# Designing a minibinder against a Thalassomonas response regulator

The target was a response regulator from Thalassomonas, possibly a single domain of it.

Target sequence: MFKVMIVDDSEICLKTVHNLLNKQLDFPVSFSTFLSGREAKERFIFIQPDLVITDIYMPEFNGFELITYIKELTKTPILALSSGIFACGNGRGGERGSAESALEQAIEKGADYTLCKADMTNGLTPLVNKIYQQSLVLN

Starting binder: GIEKVEFEAWKDEEGLVRIESTIFDDDGTDEVPGVAKSLDDFLEAVVLAFNYFLIPPSQIKNREEVREKAIEIYNLAKNKGETATLTVNF

Folding the sequences together gives this model.
């Protein structure tokens, strides 16, 4: 069963990712969700997910730190999410900083994929489906 | 099809702004709760609720007006302690 770890300090984001994938994917997925990067870090080796979907800006142990940690251990695909402000999908990044800059930094830290939270309805499921199909070919 | 989405905002006992997002569809209703520690968190929660309901931002007719009204209801809840509602019609 394909295992997805979702990390975001926003409960609504965890629910949104879970809901989108649960409704739109046509293959079985097991979800593990974490409200903190630290908890996700501590559980990663025990869960051994096939995909990590993580926010970038989280308190204490942020997405950059989590990406770095995971990539030192394994080649597990990582999808980094940027802030989901109204303008993200049709313009520049939000008032918390540029979404484009955060995604560029996530790639530099080792993220394999990036997605703006505003684009998840149309963008999330096709991307996860692509990652799943690639996992079938490589195994 | 989708008739509307309503966002209800209020301040909880801890001083955080709560949001209840409700979609009204021909086939029924659904809702997703959220909590915001800041205005930026609140605006993100509004965007995430649309995505939870499978509504891409491109289907929102006047996103700038929605953003401005979202700021307004956040401030009514946070600064005035009022329960406030934003309705987005489709």
């Amino acid at each position: 069963m394909f295992k997805v770890m979702i990390v975001d300090d926003s409960e609504i984001c965890l629910k949104t990712v879970h809901n989108l994938l649960n409704k739109q994917l046509d293959f079985p997925v097991s979800f593990s969700t974490f409200l903190s990067g630290r908890e996700a870090k501590e559980r990663f080796i025990f869960i051994q997910p096939d995909l990590v979907i993580t926010d970038i800006y989280m308190p204490e142990f942020n997405g950059f730190e989590l990406i770095t940690y995971i990539k030192e251990l394994t080649k597990t695909p990582i999808l980094a999410l940027s802030s989901g402000i109204f303008a993200c999908g049709n313009g520049r990044g939000g008032e918390r900083g540029s979404a484009e800059s955060a995604l560029e930094q996530a790639i530099e830290k080792g993220a394999d994929y990036t997605l703006c939270k505003a684009d998840m309805t149309n963008g999330l499921t096709p991307l996860v489906n692509k990652i799943y199909q690639q996992s079938l070919v490589l195994n | 099809g989708i008739e509307k989405v309503e966002f209800e905002a209020w301040k909880d006992e801890e001083g955080l702004v709560r949001i209840e997002s409700t979609i009204f569809d021909d086939d029924g209703t659904d809702e997703v709760p959220g909590v915001a520690k800041s205005l930026d968190d609140f605006l993100e929660a509004v965007v995430l609720a649309f995505n939870y309901f499978l509504i891409p931002p491109s289907q929102i007719k006047n996103r700038e007006e929605v953003r401005e009204k979202a700021i307004e209801i956040y401030n009514l809840a946070k600064n005035k302690g009022e329960t406030a509602t934003l309705t987005v019609n489709f």

Every structure and every effect on binding described here was predicted by computer, not measured.

## Around target Ile12 and Lys117

Trial 1 made the binder mutation Ala45→Ser, and the predicted effect was negative. Both residues packed against target Ile12 from the binder's first helix. A polar hydroxyl probably suited this hydrophobic neighbour less well than a plain methyl group.

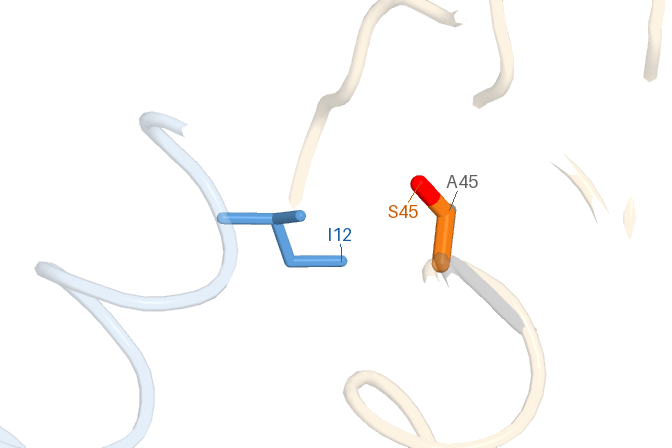
Ala45→Ser beside target Ile12, with the old side chain gray, the new one orange and target residues blue. Here and below, any dashes link polar atoms that lie close in one sampled model; a bond that most other predictions lack is treated as absent in the text.

Trial 2 combined Glu44→Asp and Leu54→Trp, with a strongly negative predicted effect. Glu44 had formed a salt bridge with target Lys117, despite lying near the like-charged target Asp8. The shorter Asp lost that bridge and rested against target Ser83. In the loop after the helix, Trp54 kept leucine's contact with target Leu20 and added Lys23 and Gln24. The broken bridge may have mattered, but neither mutation was tested alone.

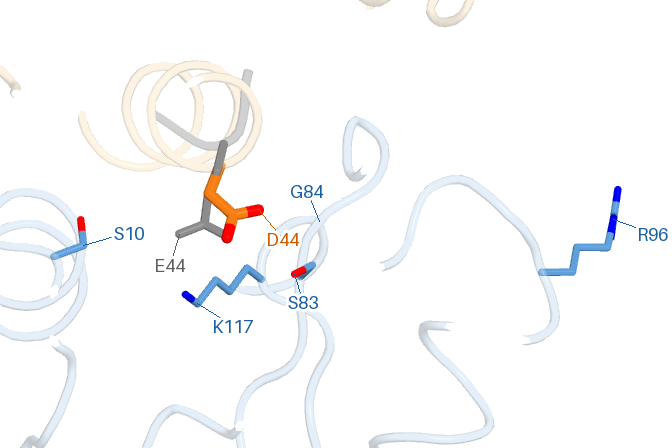
Glu44→Asp with target Ser83 and Lys117.

For Gly34→Ala, trial 3, the predicted effect was positive. Glycine in the third strand had no steady target contact, whereas alanine's methyl reached target Ile12, plausibly adding hydrophobic burial. Binder Arg63 also gained packing against target Phe86. This design became the current lead.

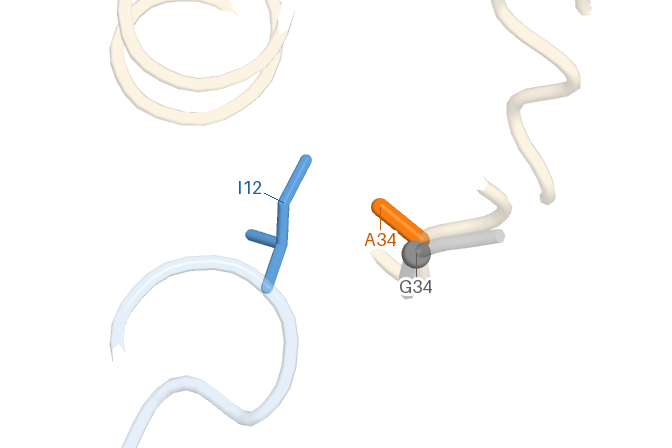
Gly34→Ala beside target Ile12.

Trial 4 paired Leu48→Met with Tyr52→Arg, and the predicted effect was sharply negative. In the current lead, these helix residues covered a broad patch: Leu48 touched target Ile12, Cys13 and Lys117, and Tyr52 lay against target Lys15, Thr16 and Asn19. The mutant could not be placed reliably on the target, so its contacts offered no explanation.

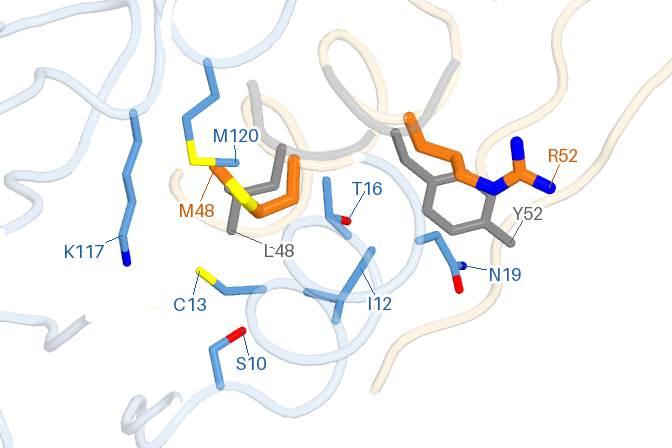
Leu48→Met and Tyr52→Arg with target Ile12, Cys13, Thr16, Asn19 and Lys117.

## The target loop around Phe86

Ala45→Thr and Ile60→Thr, in trial 5, had a large negative predicted effect. Thr45 packed on target Ile12, which alanine only grazed in the current lead, while loop residue 60 lost its contact with target Phe86. Less hydrophobic cover for that ring, or another hydroxyl at 45, could have been responsible.

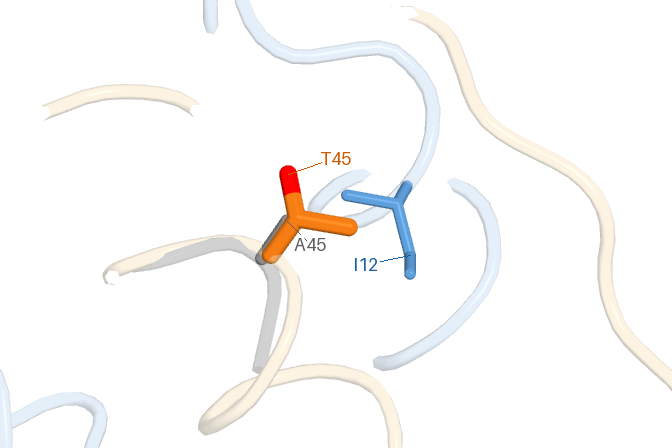
Ala45→Thr beside target Ile12.

Trial 6 introduced Val47→Glu and Pro57→Leu, and the predicted effect was positive. Val47, in the helix, had packed on target Phe86 and Ala118. Glu kept those contacts, added Gly84 and Ile85, and hydrogen-bonded to the target backbone at Ile85, Phe86 and Ala118. In the binder loop, Leu57 packed on target Ile85 and Ala118, where proline had only brushed the surface. Either could have helped, and both entered the current lead.

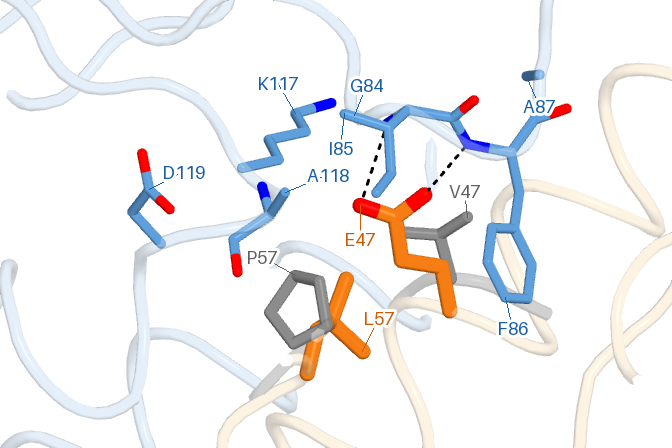
Val47→Glu and Pro57→Leu with target Gly84, Ile85, Phe86 and Ala118.

The predicted effect of Leu43→Arg with Glu47→Asp, trial 7, was negative. Helix residue Leu43 had packed on target Phe86 and Ala87, but neither new residue held a steady contact. Asp, one carbon shorter than Glu, probably could not reach the target backbone, and charged Arg may have been a poor replacement for a hydrophobic group.

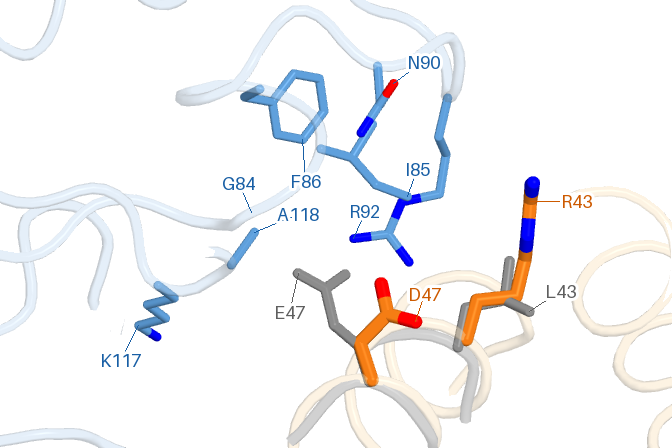
Leu43→Arg and Glu47→Asp with target Gly84, Ile85, Phe86 and Ala118.

## The target stretch from Lys117 to Asn122

Trial 8, Pro56→Ser, was neutral in its predicted effect. This loop position exchanged packing on target Thr121 and Asn122 for a hydrogen bond to Asn122, and binder Ile55 gained a backbone hydrogen bond to Thr121. Gains and losses apparently balanced, and the current lead kept proline.

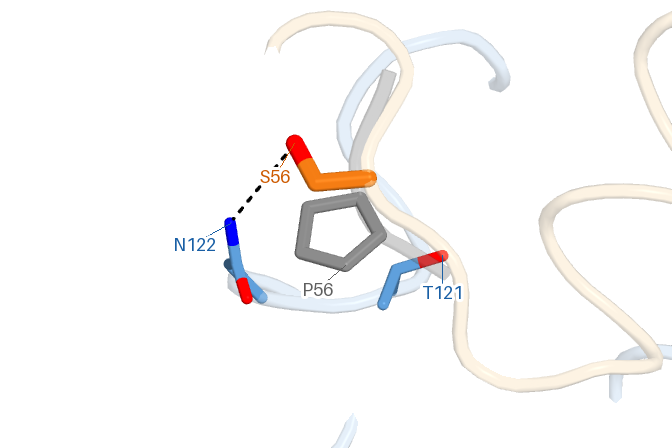
Pro56→Ser with target Thr121 and Asn122.

Glu47→His, alone in trial 9, gave a strongly negative predicted effect. Histidine packed and hydrogen-bonded at target Lys117 and Ala118 but abandoned Gly84, Ile85 and Phe86. Binder Leu43 lost its grip on that loop too. Glutamate's reach and carboxylate, a good partner for backbone NH groups, seemed important for holding the loop.

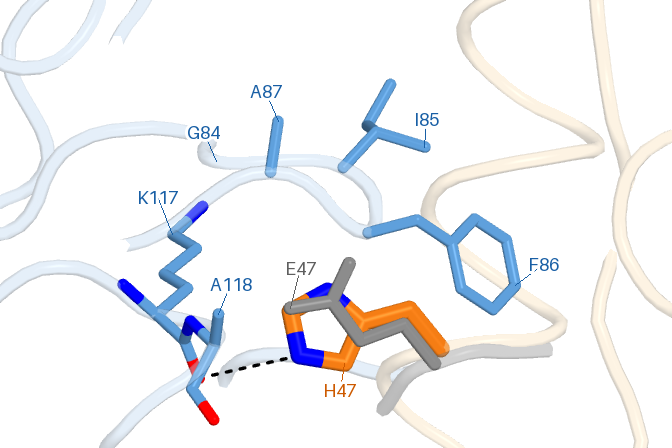
Glu47→His with target Ile85, Phe86, Lys117 and Ala118.

Trial 10 brought Asn51→Pro and Pro56→Asp, for a positive predicted effect. Late in the helix, Asn51 had hydrogen-bonded to target Lys117 and Thr121; proline instead packed on target Thr16, Met120 and Thr121. Asp56 retained packing on target Thr121 and Asn122 while adding a hydrogen bond to Asn122. Elsewhere, binder Glu44 gained a hydrogen bond to target Ser10, while Ala34 and Ala45 left target Ile12. Both mutations joined the current lead, with their separate contributions unresolved.

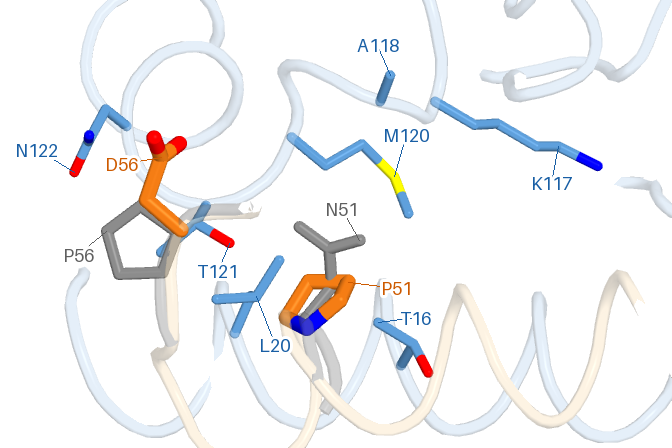
Asn51→Pro and Pro56→Asp with target Thr16, Met120, Thr121 and Asn122.

In trial 11, Ile55→His had a severely negative predicted effect. Ile55 had met target Thr121 only through a backbone hydrogen bond, and no dependable binding arrangement emerged for the mutant. The isoleucine side chain may have supported the binder's own loop, though the contacts did not establish this.

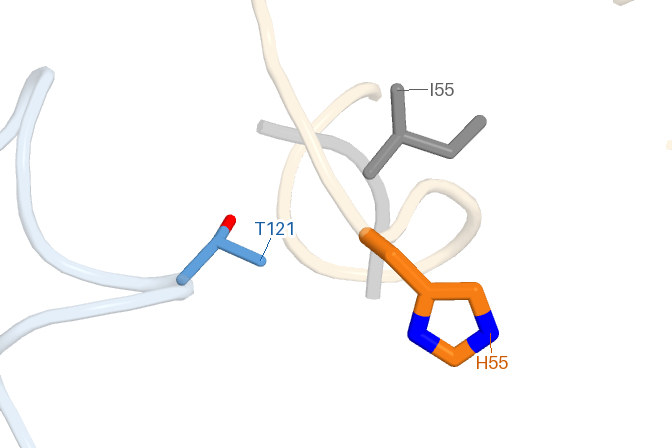
Ile55→His near target Thr121.

## The rim near target Cys88 and Lys15

Asp40→Trp, trial 12, left predicted binding essentially unchanged and was not kept. Early in the helix, Asp40 had packed on target Cys88 and hydrogen-bonded to its backbone, whereas Trp lay against target Gly91. This glycine-rich target loop apparently accommodated quite different partners.

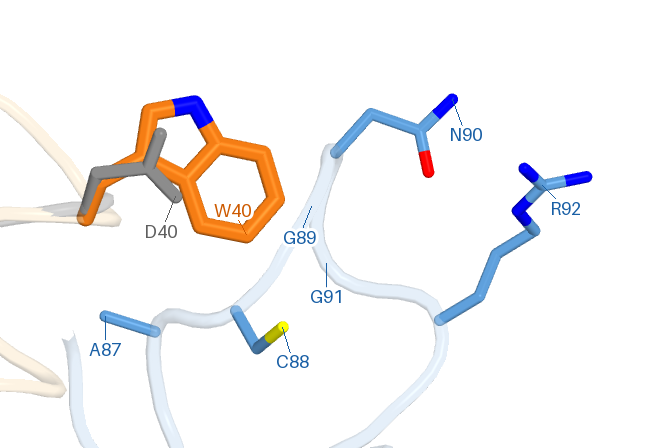
Asp40→Trp with target Cys88 and Gly91.

For trial 13, Pro33→Trp, the predicted effect was negative. The strand kept its backbone hydrogen bond to target Lys15, and the large ring found no new partner. Farther away, binder Leu43 lost target Ala87 and binder Val66 lost target Phe86, suggesting a shift in how the binder sat.

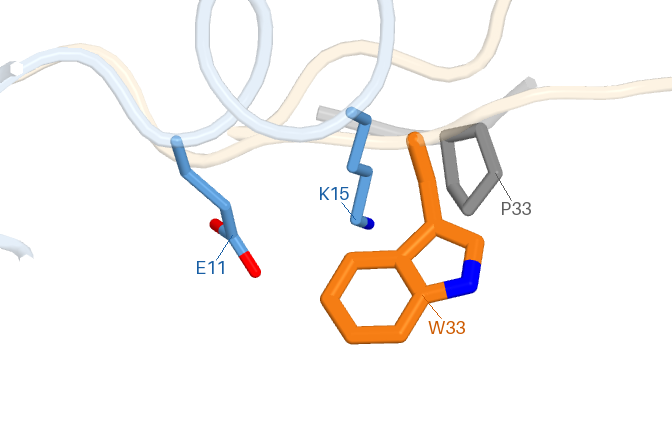
Pro33→Trp with target Glu11 and Lys15.

## The target helix from Ile12 to Thr16

Trial 14 combined Leu48→Phe and Pro51→Gln; the predicted effect was negative. Phe kept leucine's contacts and added target Met120. Gln hydrogen-bonded to target Lys117, Met120 and Thr121 but gave up proline's packing on Thr16. Meanwhile, binder Glu44 lost its links to target Ser10 and Lys117, so the added bulk may have disturbed the neighbouring fit.

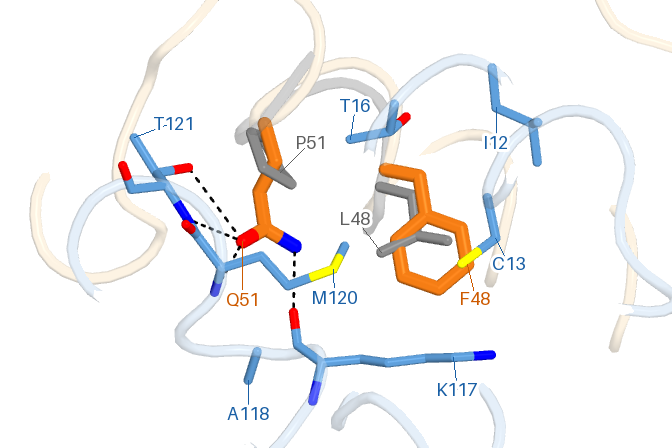
Leu48→Phe and Pro51→Gln with target Ile12, Thr16, Lys117, Met120 and Thr121.

A large negative predicted effect followed Val32→Asp and Val66→Ile in trial 15. Strand residue 32 traded packing on target Ile12 for a salt bridge with target Lys15, while Ile66, in the second helix, still touched target Phe86. The new charge pair may not have repaid the lost hydrophobic contact, although Ile66 could also have contributed.

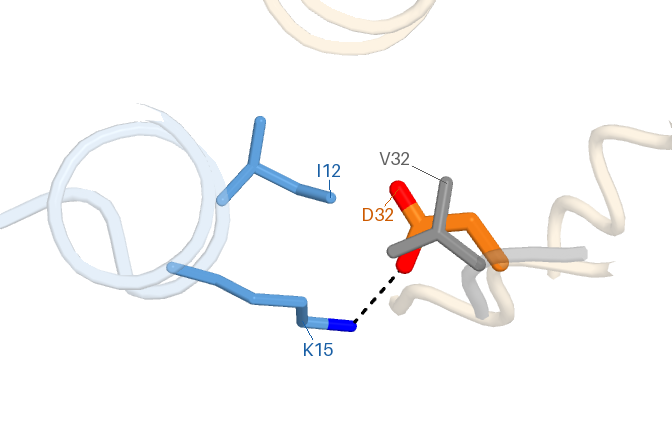
Val32→Asp with target Ile12 and Lys15.

Trial 16 tested Leu48→Ile, and the predicted effect was strongly negative. Isoleucine still packed on target Ile12, Cys13 and Lys117, but packing replaced the backbone hydrogen bond to target Thr16. Binder Pro33 and Glu44 also lost hydrogen bonds, to target Lys15 and Ser10 respectively. Branching nearer the backbone probably fitted this helix position poorly, showing how much shape can matter at equal size.

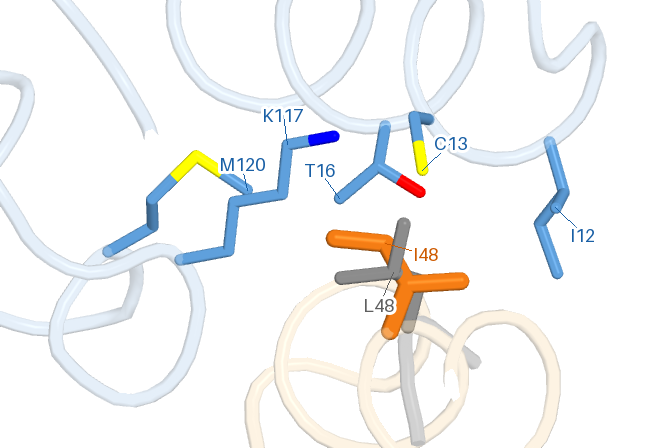
Leu48→Ile with target Ile12, Cys13, Thr16 and Lys117.

## What the target wants from a binder

The best design came from trial 10 and carried Gly34→Ala, Val47→Glu, Asn51→Pro, Pro56→Asp and Pro57→Leu. It had a confidently modelled interface and was predicted to bind far better than the starting binder.

Final binder: GIEKVEFEAWKDEEGLVRIESTIFDDDGTDEVPAVAKSLDDFLEAVELAFPYFLIDLSQIKNREEVREKAIEIYNLAKNKGETATLTVNF

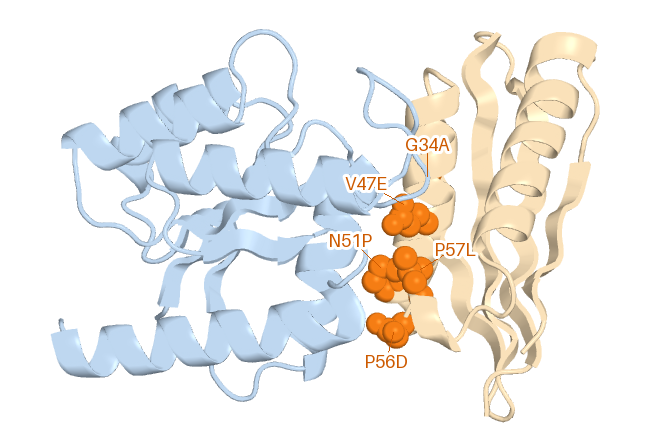
The final complex, with the target pale blue, the binder pale orange and side chains that differ from the start as orange spheres.

The predictions favored an interface carried by the binder's first helix. Its clearest preferences were Leu48 against target Ile12, Cys13 and Lys117, and Glu47 reaching the backbone of target Ile85 and Phe86. Small nonpolar alanines were preferred at 34 and 45, Pro at 33 and Ile at 55.

Evidence from paired mutations was less certain. It favored Glu44 for the salt bridge to target Lys117, Tyr52 along the target helix, and hydrophobic residues at 32 near target Ile12 and at 43, 57 and 60 around target Ile85 and Phe86. Pro51 with Asp56 suited the region around target Thr121, while position 40 was tolerant.

The predictions argued against shortening the glutamates, altering leucine's shape at 48, placing histidine at 47 or 55, and putting polar groups beside the target's hydrophobic side chains. Extra contacts did not reliably help when established ones were lost.